Researcher: The target is a SpoIIAA-like protein from Mariprofundus micogutta, possibly one domain of it. Target sequence: MSSHYDDDLNIIFASSIGEVSLDDLMSYYSMISSYDLKEGYRVFVDYSDISLKLAERDIPKMAEARNELVLSPDRTKIAVYCNKDLVFGLARMYQMLLDQEHYDLRVFRDKDEARKWLGI
The binder is a nanobody, numbered here sequentially along its chain. Starting sequence: QVQLQESGGGLVQPGGSLRLSCSASGSTITGYVMGWYRQALGKQRELVANIASAGGTKYIDSVKGRFTISRDNAKNMVYLQMNSLKPEDTAVYFCNAVNIFKGETDDDYQYWGQGTQVTVSS

Predicted complex (target, then binder):
């Protein structure tokens, strides 16, 4: 997992090429917690050509960790872009286990729709 | 197509317990995130709890520690154990099934039961 924070857009861009494990995602959470985020930041995650090393049982662990990592008083928009069915299903499961008071996560199969939803 | 039928509702005194059951037919629930929602008179339907196929759960704050959602995929059943019931828990409770591989605008995205009444009377 790699990521950067774009100060001008107020968006975290995250992506990975190849295999992504639970440890990689936990390291990503640590990385984004170090950013100097502005109020109302949004997230774009590009999973379009990854191979996940995740099982269904890992998804609750990810959701729990993210629910404890609230970095803004605003409800955070997270767009997940993916084109593989397994990734889509796991992302939807993750979405339904997130604290919806703090997160508005949506899963997209179309990159342009994800960007439009984020206002970029 | 999934058909959901709730049971186990009724009248109970404050501090009491009820166990709701949801029987699914037409398809296995293993591919679904199952949930319980409730709707009190004059209010919008609200989430109570979700349970993923692998057993991960999410509860709203007002029921944490009092309610437990569980599922038995082999029996196609979902349960809500409700302890320490309060008058504010009075509502119609609905079982819900969400197909995680479908978009929210797809016809077969989710299914609802008809609901079961829970009344907590002081």
């Amino acid at each position: 997992m790699s990521s950067h924070y774009d100060d001008d857009l107020n968006i975290i861009f995250a992506s990975s090429i190849g295999e992504v494990s639970l440890d990689d995602l936990m390291s990503y959470y640590s990385m984004i917690s170090s950013y100097d985020l502005k109020e109302g930041y949004r997230v774009f995650v590009d999973y379009s050509d990854i191979s996940l090393k995740l099982a269904e049982r890992d998804i609750p662990k990810m959701a729990e960790a993210r629910n404890e990592l609230v970095l803004s008083p605003d409800r955070t928009k997270i767009a997940v872009y993916c084109n593989k069915d397994l990734v889509f299903g796991l992302a939807r499961m993750y979405q339904m286990l997130l604290d919806q008071e703090h997160y508005d996560l949506r899963v997209f199969r179309d990159k342009d729709e994800a960007r439009k939803w984020l206002g970029i | 197509q999934v058909q959901l039928q709730e049971s186990g509702g009724g009248l109970v005194q404050p501090g009491g317990s009820l166990r709701l059951s949801c029987s699914a037919s037409g398809s296995t629930i293993t591919g679904y995130v199952m949930g319980w929602y409730r709707q009190a008179l004059g209010k919008q339907r609200e989430l109570v709890a979700n349970i993923a196929s692998a057993g991960g759960t999410k509860y709203i704050d007002s029921v944490k520690g009092r309610f437990t959602i569980s599922r038995d995929n082999a029996k196609n059943m979902v349960y809500l154990q409700m302890n320490s019931l309060k008058p504010e828990d009075t509502a119609v409770y609905f079982c819900n099934a969400v197909n995680i591989f479908k978009g929210e605008t797809d016809d077969d995205y989710q299914y609802w039961g008809q609901g079961t009444q829970v009344t907590v009377s002081s």
How does the starting design sit, and how far can we trust the picture?

Modeller: Every contact and verdict here is a structure prediction model's view of the interface; nothing has been measured in a lab. In that view, the binder's CDR2 and CDR3 straddle a target helix running from D85 to L97. In the middle, the binder's V33 and V98 pack on the target's M96, A52 packs on M93, and N50's side chain hydrogen-bonds to M96's backbone. On the CDR2 side, S53 hydrogen-bonds to E56, A54 packs on E56, and K58 lies against L97 and D99. On the CDR3 side, I100 packs on G89 and R92, F101 on D85 and G89, K102's backbone bonds to R92, and Y109 both packs on and hydrogen-bonds to R92. One blemish is the binder's D61, which sits near E101, a like charge.

Researcher: The first candidate makes three CDR3 swaps: V98I, K102L and Y109D. V98 packs on M96, while K102 and Y109 both hold R92. Assuming this variant were built, would it beat the reference at binding the target?

Modeller: Probably not; it is predicted to fall far short, and the reference stays. The model no longer settles on a pose, so there are no new contacts to read. Y109D gives up an aromatic ring that lay on R92, which may hurt, but the three swaps can't be separated.

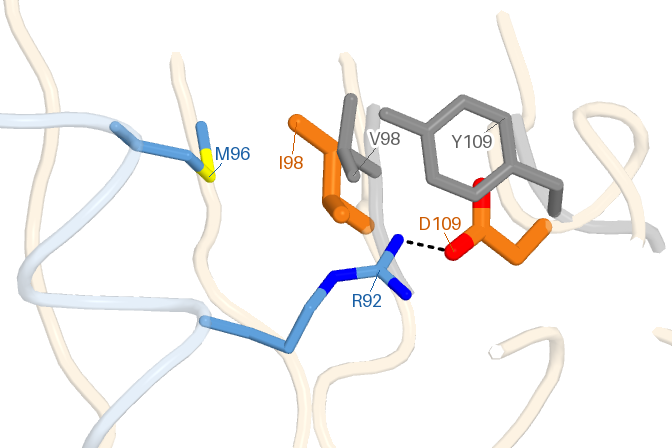
Y109D and V98I near the target's R92 and M96, with the old side chains in gray, the new ones in orange and the target in blue. The close-ups each come from a single predicted structure, whose polar contacts are dashed; only those that persist from model to model count as bonds in the text.

Researcher: Next is a single swap, E104P, also in CDR3. E104 only grazes R92 and Q95. Report its expected binding outcome relative to the reference.

Modeller: Likely impaired, and by a wide margin, so E104 stays. The predicted complex loses its definition altogether. For a residue with such light contacts, that is a large effect. Proline removes a negative charge beside the positive R92, which is one plausible reason.

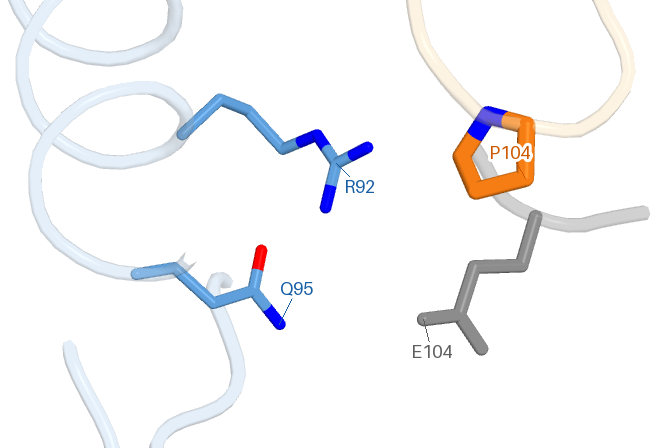
E104P near the target's R92 and Q95.

Researcher: This candidate combines K58G in CDR2 with V98Q and Y109W in CDR3. K58 packs on L97 and D99, V98 on M96, and Y109 packs on and hydrogen-bonds to R92. True or false: the trio strengthens binding to the target.

Modeller: False; binding is predicted to get much weaker, and the reference is unchanged. Again no dependable pose emerges. V98Q sets a polar side chain against the greasy M96, a likely handicap, though K58G also strips away a whole side chain and the blame can't be divided.

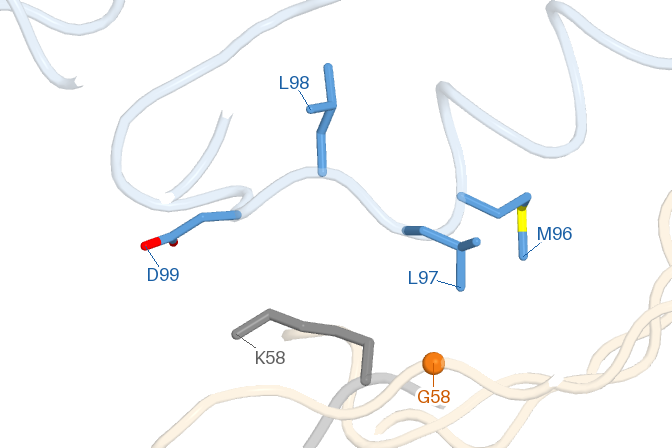
K58G near the target's M96, L97, L98 and D99.

Researcher: Now S53N and A54L in CDR2, with G103E in CDR3. S53 hydrogen-bonds to E56, A54 packs on E56, and G103 just brushes R92. Would this one, if built, beat the reference?

Modeller: Most likely, yes; it is predicted to bind better, and all three swaps carry forward. N53 keeps only a light touch on E56, but L54 packs there and adds a backbone hydrogen bond. E103 packs on F88 and R109, despite sitting near the like-charged E113, and its neighbor E104 now forms a salt bridge with R92. Added acid facing the target's arginines probably helps, but the gain belongs to the trio.

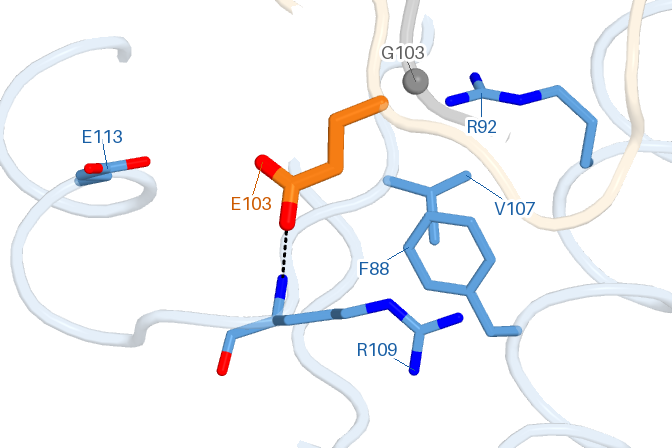
G103E near the target's F88, R92, V107, R109 and E113.

Researcher: On that new reference, the next candidate makes G56A in CDR2 plus I100E and F101Y in CDR3. G56 skims P60 and L97; I100 packs on G89 and R92; F101 packs on D85 and G89, with a backbone hydrogen bond to R109. What is the expected outcome?

Modeller: Likely impaired relative to the reference, heavily so, and none of the three is kept. The interface can't be placed with any confidence. I100E puts a charge where a greasy side chain was packing, which is a reasonable suspect, but this result alone doesn't clear or convict any one swap.

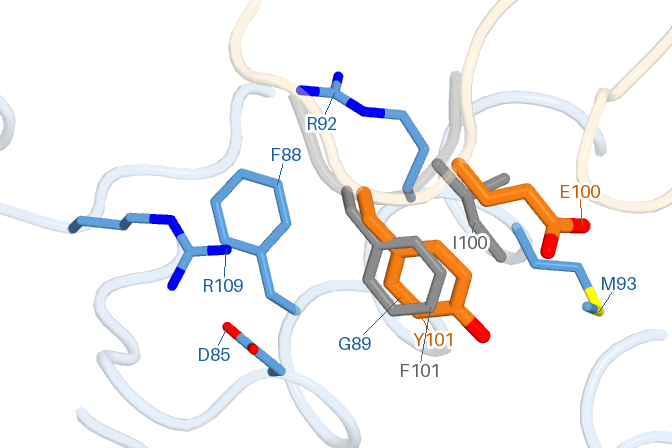
F101Y and I100E near the target's D85, F88, G89, R92, M93 and R109.

Researcher: Then K58R in CDR2 with N99M and Y109D in CDR3. K58 packs on L97 and D99, N99 has no steady partner on the target, and Y109 packs on R92. True or false: this combination strengthens binding.

Modeller: False; binding is predicted to weaken greatly, and the reference holds. The model finds no pose it can stand behind. The old contacts don't explain why: K58R keeps the positive charge, and an acid at 109 would face the oppositely charged R92.

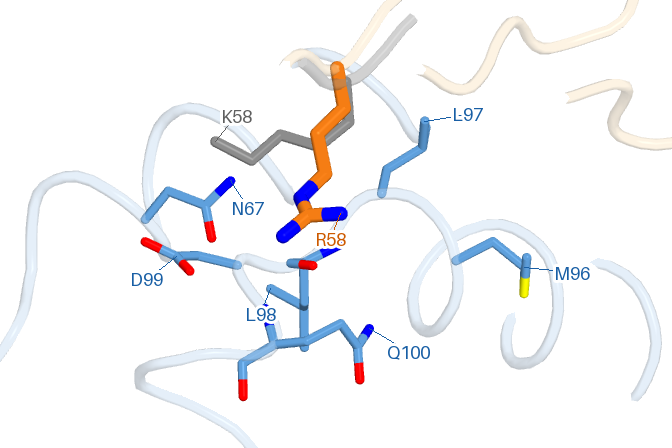
K58R near the target's N67, M96, L97, L98, D99 and Q100.

Researcher: The next candidate has L54K in CDR2, and V98F and E104D in CDR3. L54 packs on E56 and bonds to it through its backbone, V98 packs on M96, and E104 bridges R92 and R106 while hydrogen-bonding to Q95. Would it beat the reference?

Modeller: Probably not; a large shortfall is predicted, so all three residues revert. The binding mode dissolves in the prediction. E104D keeps the charge on a shorter side chain, which may not reach both arginines, though the other two swaps could matter as much.

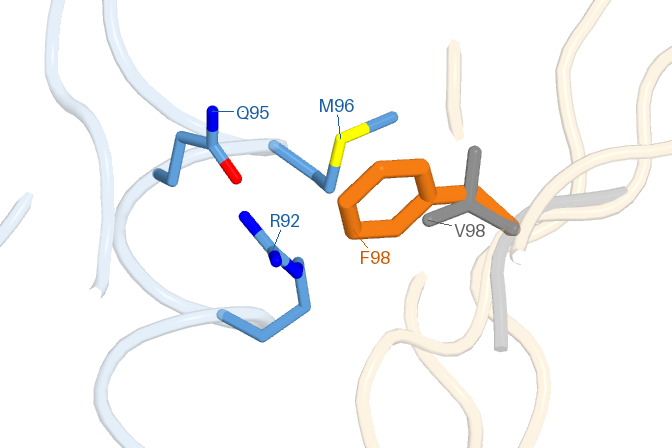
V98F, laid onto the earlier design's pose, near the target's R92, Q95 and M96.

Researcher: Here is a milder-looking set: T30S in CDR1, K58R in CDR2 and I100L in CDR3. T30 makes no steady contact, K58 packs on L97 and D99, and I100 on G89 and R92. Report the expected outcome.

Modeller: Likely impaired, and severely; the reference stands. No reliable arrangement survives. Each swap preserves the general character of its side chain, so the contacts offer no clear explanation. K58R has now appeared in two failing groups, which is suggestive but not proof.

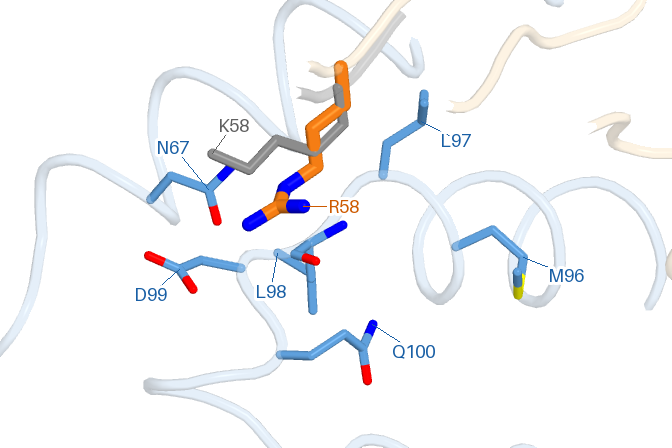
K58R near the target's N67, M96, L97, L98, D99 and Q100.

Researcher: Now F101Y in CDR3 by itself. F101 packs on D85 and G89, and its backbone bonds to R109. True or false: F101Y strengthens binding to the target.

Modeller: True, binding is predicted to improve, and Y101 joins the reference. Y101 keeps the same packing and the same backbone bond, so the listed contacts don't show where the gain comes from. It does suggest that the earlier failure containing F101Y owed more to G56A, I100E or the combination.

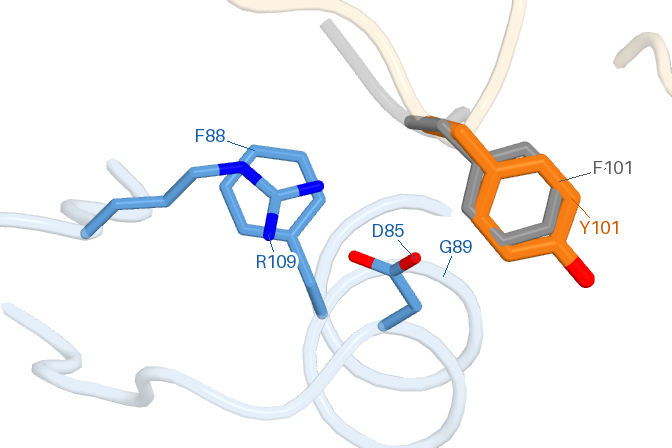
F101Y near the target's D85, F88, G89 and R109.

Researcher: N99D, alone in CDR3. N99 has no steady contact with the target. Would this variant beat the reference?

Modeller: Probably not; the two are predicted to come out even, so N99 remains. D99 lightly touches R92, but Y109 stops packing on that same arginine. A new acid near a positive charge may simply be offset by the lost ring contact.

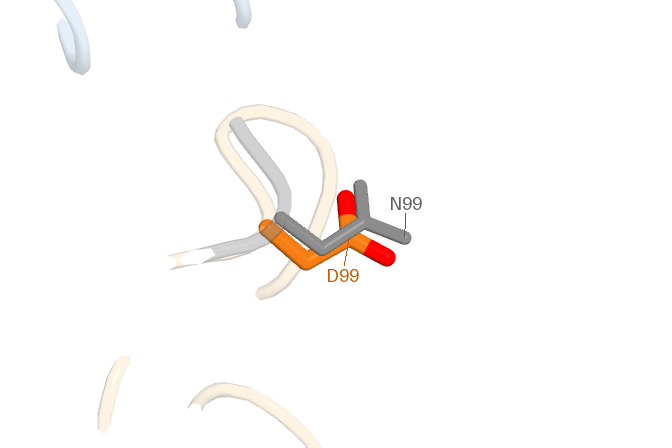
N99D, with no target residue close enough to be drawn.

Researcher: Next come V33T in CDR1, L54V in CDR2 and Y101R in CDR3. V33 packs on M93 and M96, L54 on E56 and R57, and Y101 on D85 and G89, with its backbone bond to R109. What is the expected outcome relative to the reference?

Modeller: Likely much impaired, and the reference is untouched. The model loses its grip on the complex. V33T and Y101R both trade nonpolar or aromatic surface for polar or charged groups, which probably costs packing, but the share of each swap is unknown.

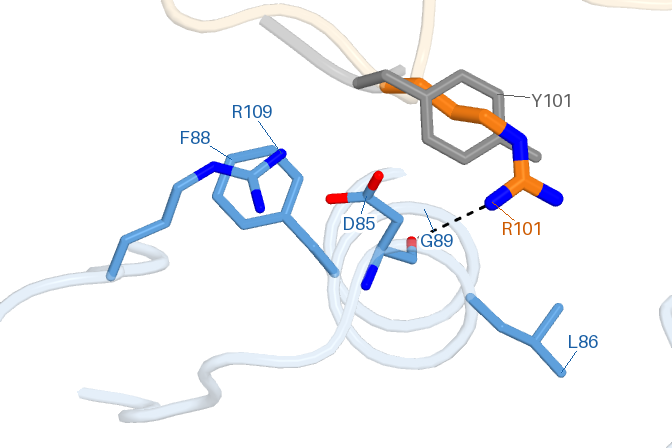
Y101R near the target's D85, L86, F88, G89 and R109.

Researcher: N50L, a single CDR2 swap. N50's side chain hydrogen-bonds to the backbone of M96. True or false: N50L strengthens binding.

Modeller: False; binding is predicted to get weaker, though the pose survives, and N50 stays. L50 packs on M96 instead. K58 picks up hydrogen bonds to the backbones of M96 and L98 but leaves D99, V33 loses M93, and D61 moves clear of E101. The lost polar bond from N50 probably costs more than these changes return.

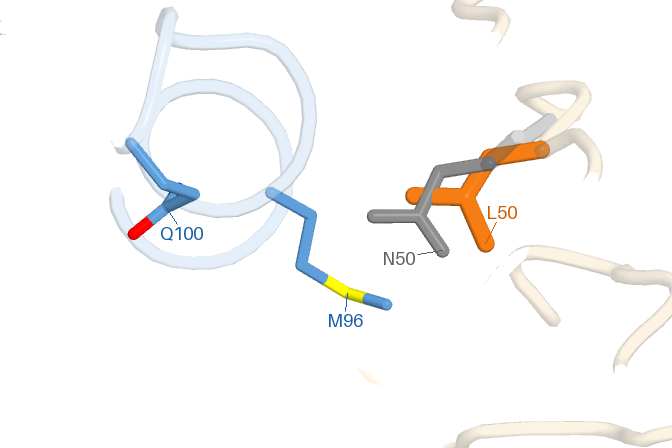
N50L near the target's M96 and Q100.

Researcher: I100L, this time on its own. I100 packs on G89 and R92. Would it beat the reference?

Modeller: Probably not; they are predicted to be even, and I100 is retained. L100 packs on R92 and M93 rather than G89. E104 gains a hydrogen bond to Q95 and D61 moves away from E101, while V33 loses M93. Leucine is about as greasy and as large as isoleucine, which fits a draw.

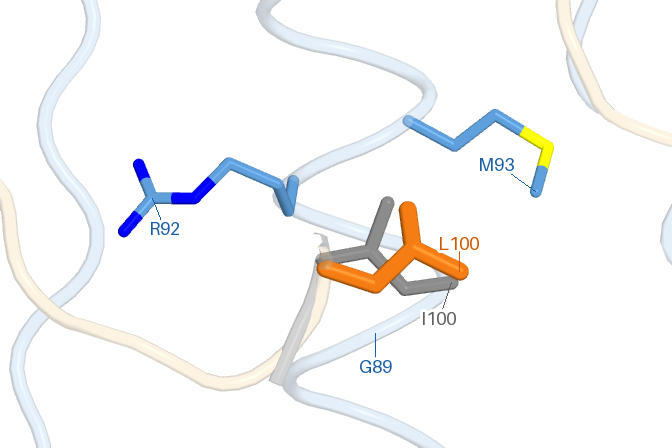
I100L near the target's G89, R92 and M93.

Researcher: G56L, alone in CDR2. G56 has only slight contact with P60 and L97. Report the expected binding outcome.

Modeller: Likely impaired by a large margin, so the glycine stays. The predicted pose falls apart. The nearby target residues are themselves greasy, so size is the likelier problem: leucine brings bulk where there was no side chain at all.

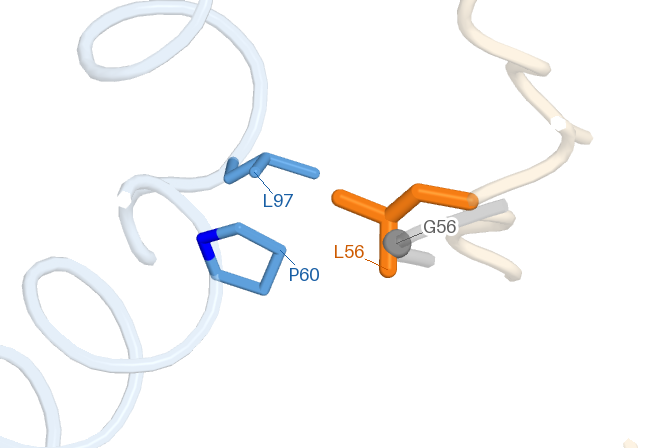
G56L near the target's P60 and L97.

Researcher: T57V in CDR2 goes with V98P and I100V in CDR3. T57 grazes L97, V98 packs on M96, and I100 on G89 and R92. True or false: the set strengthens binding.

Modeller: False; binding is predicted to be far weaker, and the reference is kept. Yet P98 and V100 keep their predecessors' packing, E103 gains a hydrogen bond to R109's backbone, and Y109 gains a backbone bond to R92. The losses are V57's touch on L97, A52's packing on M93 and Y101's on G89. Those seem too modest to explain so large a drop.

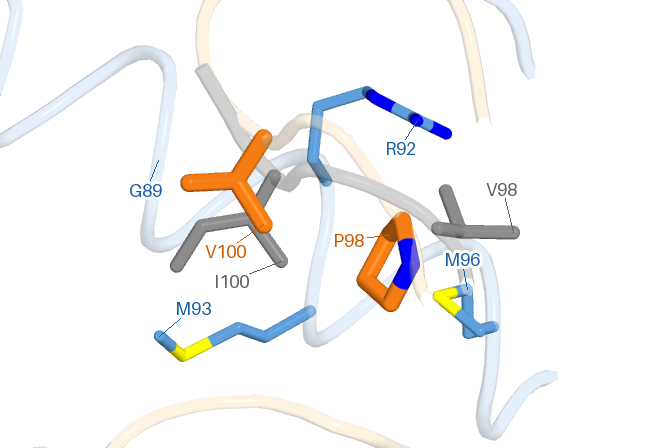
I100V and V98P near the target's G89, R92, M93 and M96.

Researcher: Y109N, by itself in CDR3. Y109 packs on R92. Would it beat the reference?

Modeller: Most likely, yes; better binding is predicted, and N109 carries forward. N109 hydrogen-bonds to R92 in place of the ring packing. E103 now bonds to R109's backbone, E104 bonds to Q95, and D61 no longer crowds E101. A smaller polar residue may suit this spot by giving its neighbors better contacts.

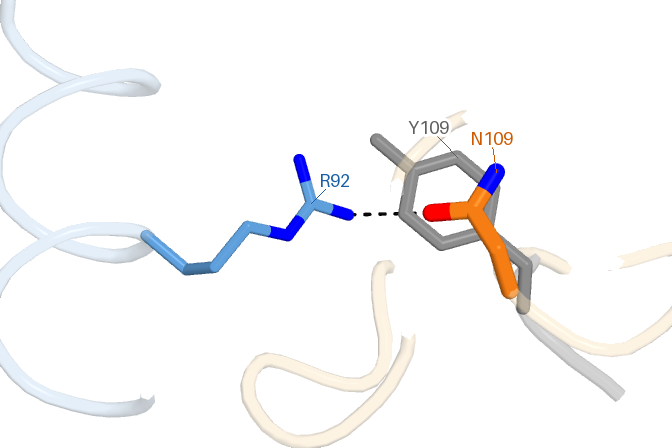
Y109N near the target's R92.

Researcher: I100S, again a lone CDR3 swap. I100 now packs on G89, R92 and M93. What is the expected outcome relative to the reference?

Modeller: Likely impaired, and strongly, so I100 stays. S100 still packs on G89 and hydrogen-bonds to its backbone, but it leaves R92 and M93, and E103 loses its bond to R109's backbone. The small polar side chain probably gives up too much greasy contact.

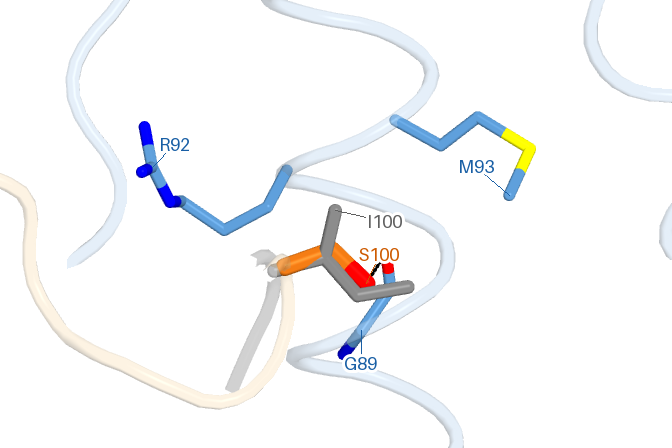
I100S near the target's G89, R92 and M93.

Researcher: Which design stands as the overall best, and what does it carry?

Modeller: The reference with N109. It differs from the start by S53N, A54L, F101Y, G103E and Y109N, and is predicted to bind far better than the start, with a confident interface. Final sequence: QVQLQESGGGLVQPGGSLRLSCSASGSTITGYVMGWYRQALGKQRELVANIANLGGTKYIDSVKGRFTISRDNAKNMVYLQMNSLKPEDTAVYFCNAVNIYKEETDDDNQYWGQGTQVTVSS

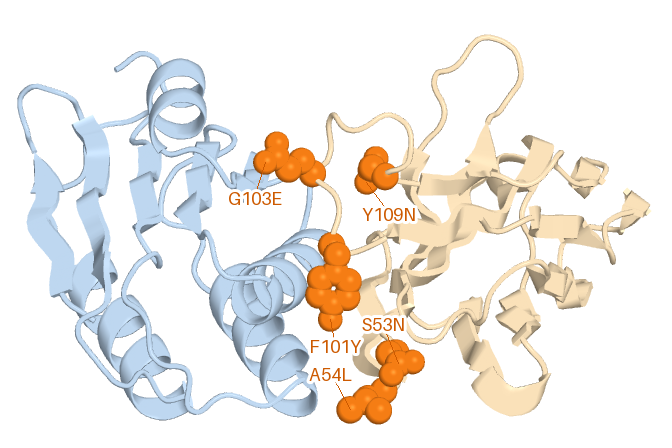
The whole final complex, with the target in pale blue, the binder in pale orange and the side chains that differ from the start as orange spheres.

Researcher: So what does this target want from a binder?

Modeller: The predictions favor a greasy center with polar and acidic contacts around it. Position 100 has the clearest evidence: isoleucine and leucine come out even, while serine alone does much worse. V33 and V98 supply more nonpolar contact with M93 and M96; every candidate that changes them fails, but always alongside other swaps. N50 should keep its polar side chain for M96's backbone, since leucine there is predicted to be worse.

Around the target's arginines, acid looks useful. E104 reaches R106 and Q95 in the final design, and proline there is very damaging. E103 packs on F88 and R109 and bonds to R109's backbone, though it arrived together with N53 and L54, so its own worth is unproven. More acid is not automatically better, as N99D shows. At 101, tyrosine is favored over phenylalanine; at 109, asparagine over tyrosine.

On the CDR2 side, L54 gives a nonpolar surface and a backbone bond at E56, again with shared credit. K58 is best left alone, since both glycine and arginine appear only in failing groups. Glycine at 56 is the firmer warning: leucine there, on its own, is predicted to ruin the interface. Avoid bulk at that position, and avoid small polar side chains where I100 meets the helix.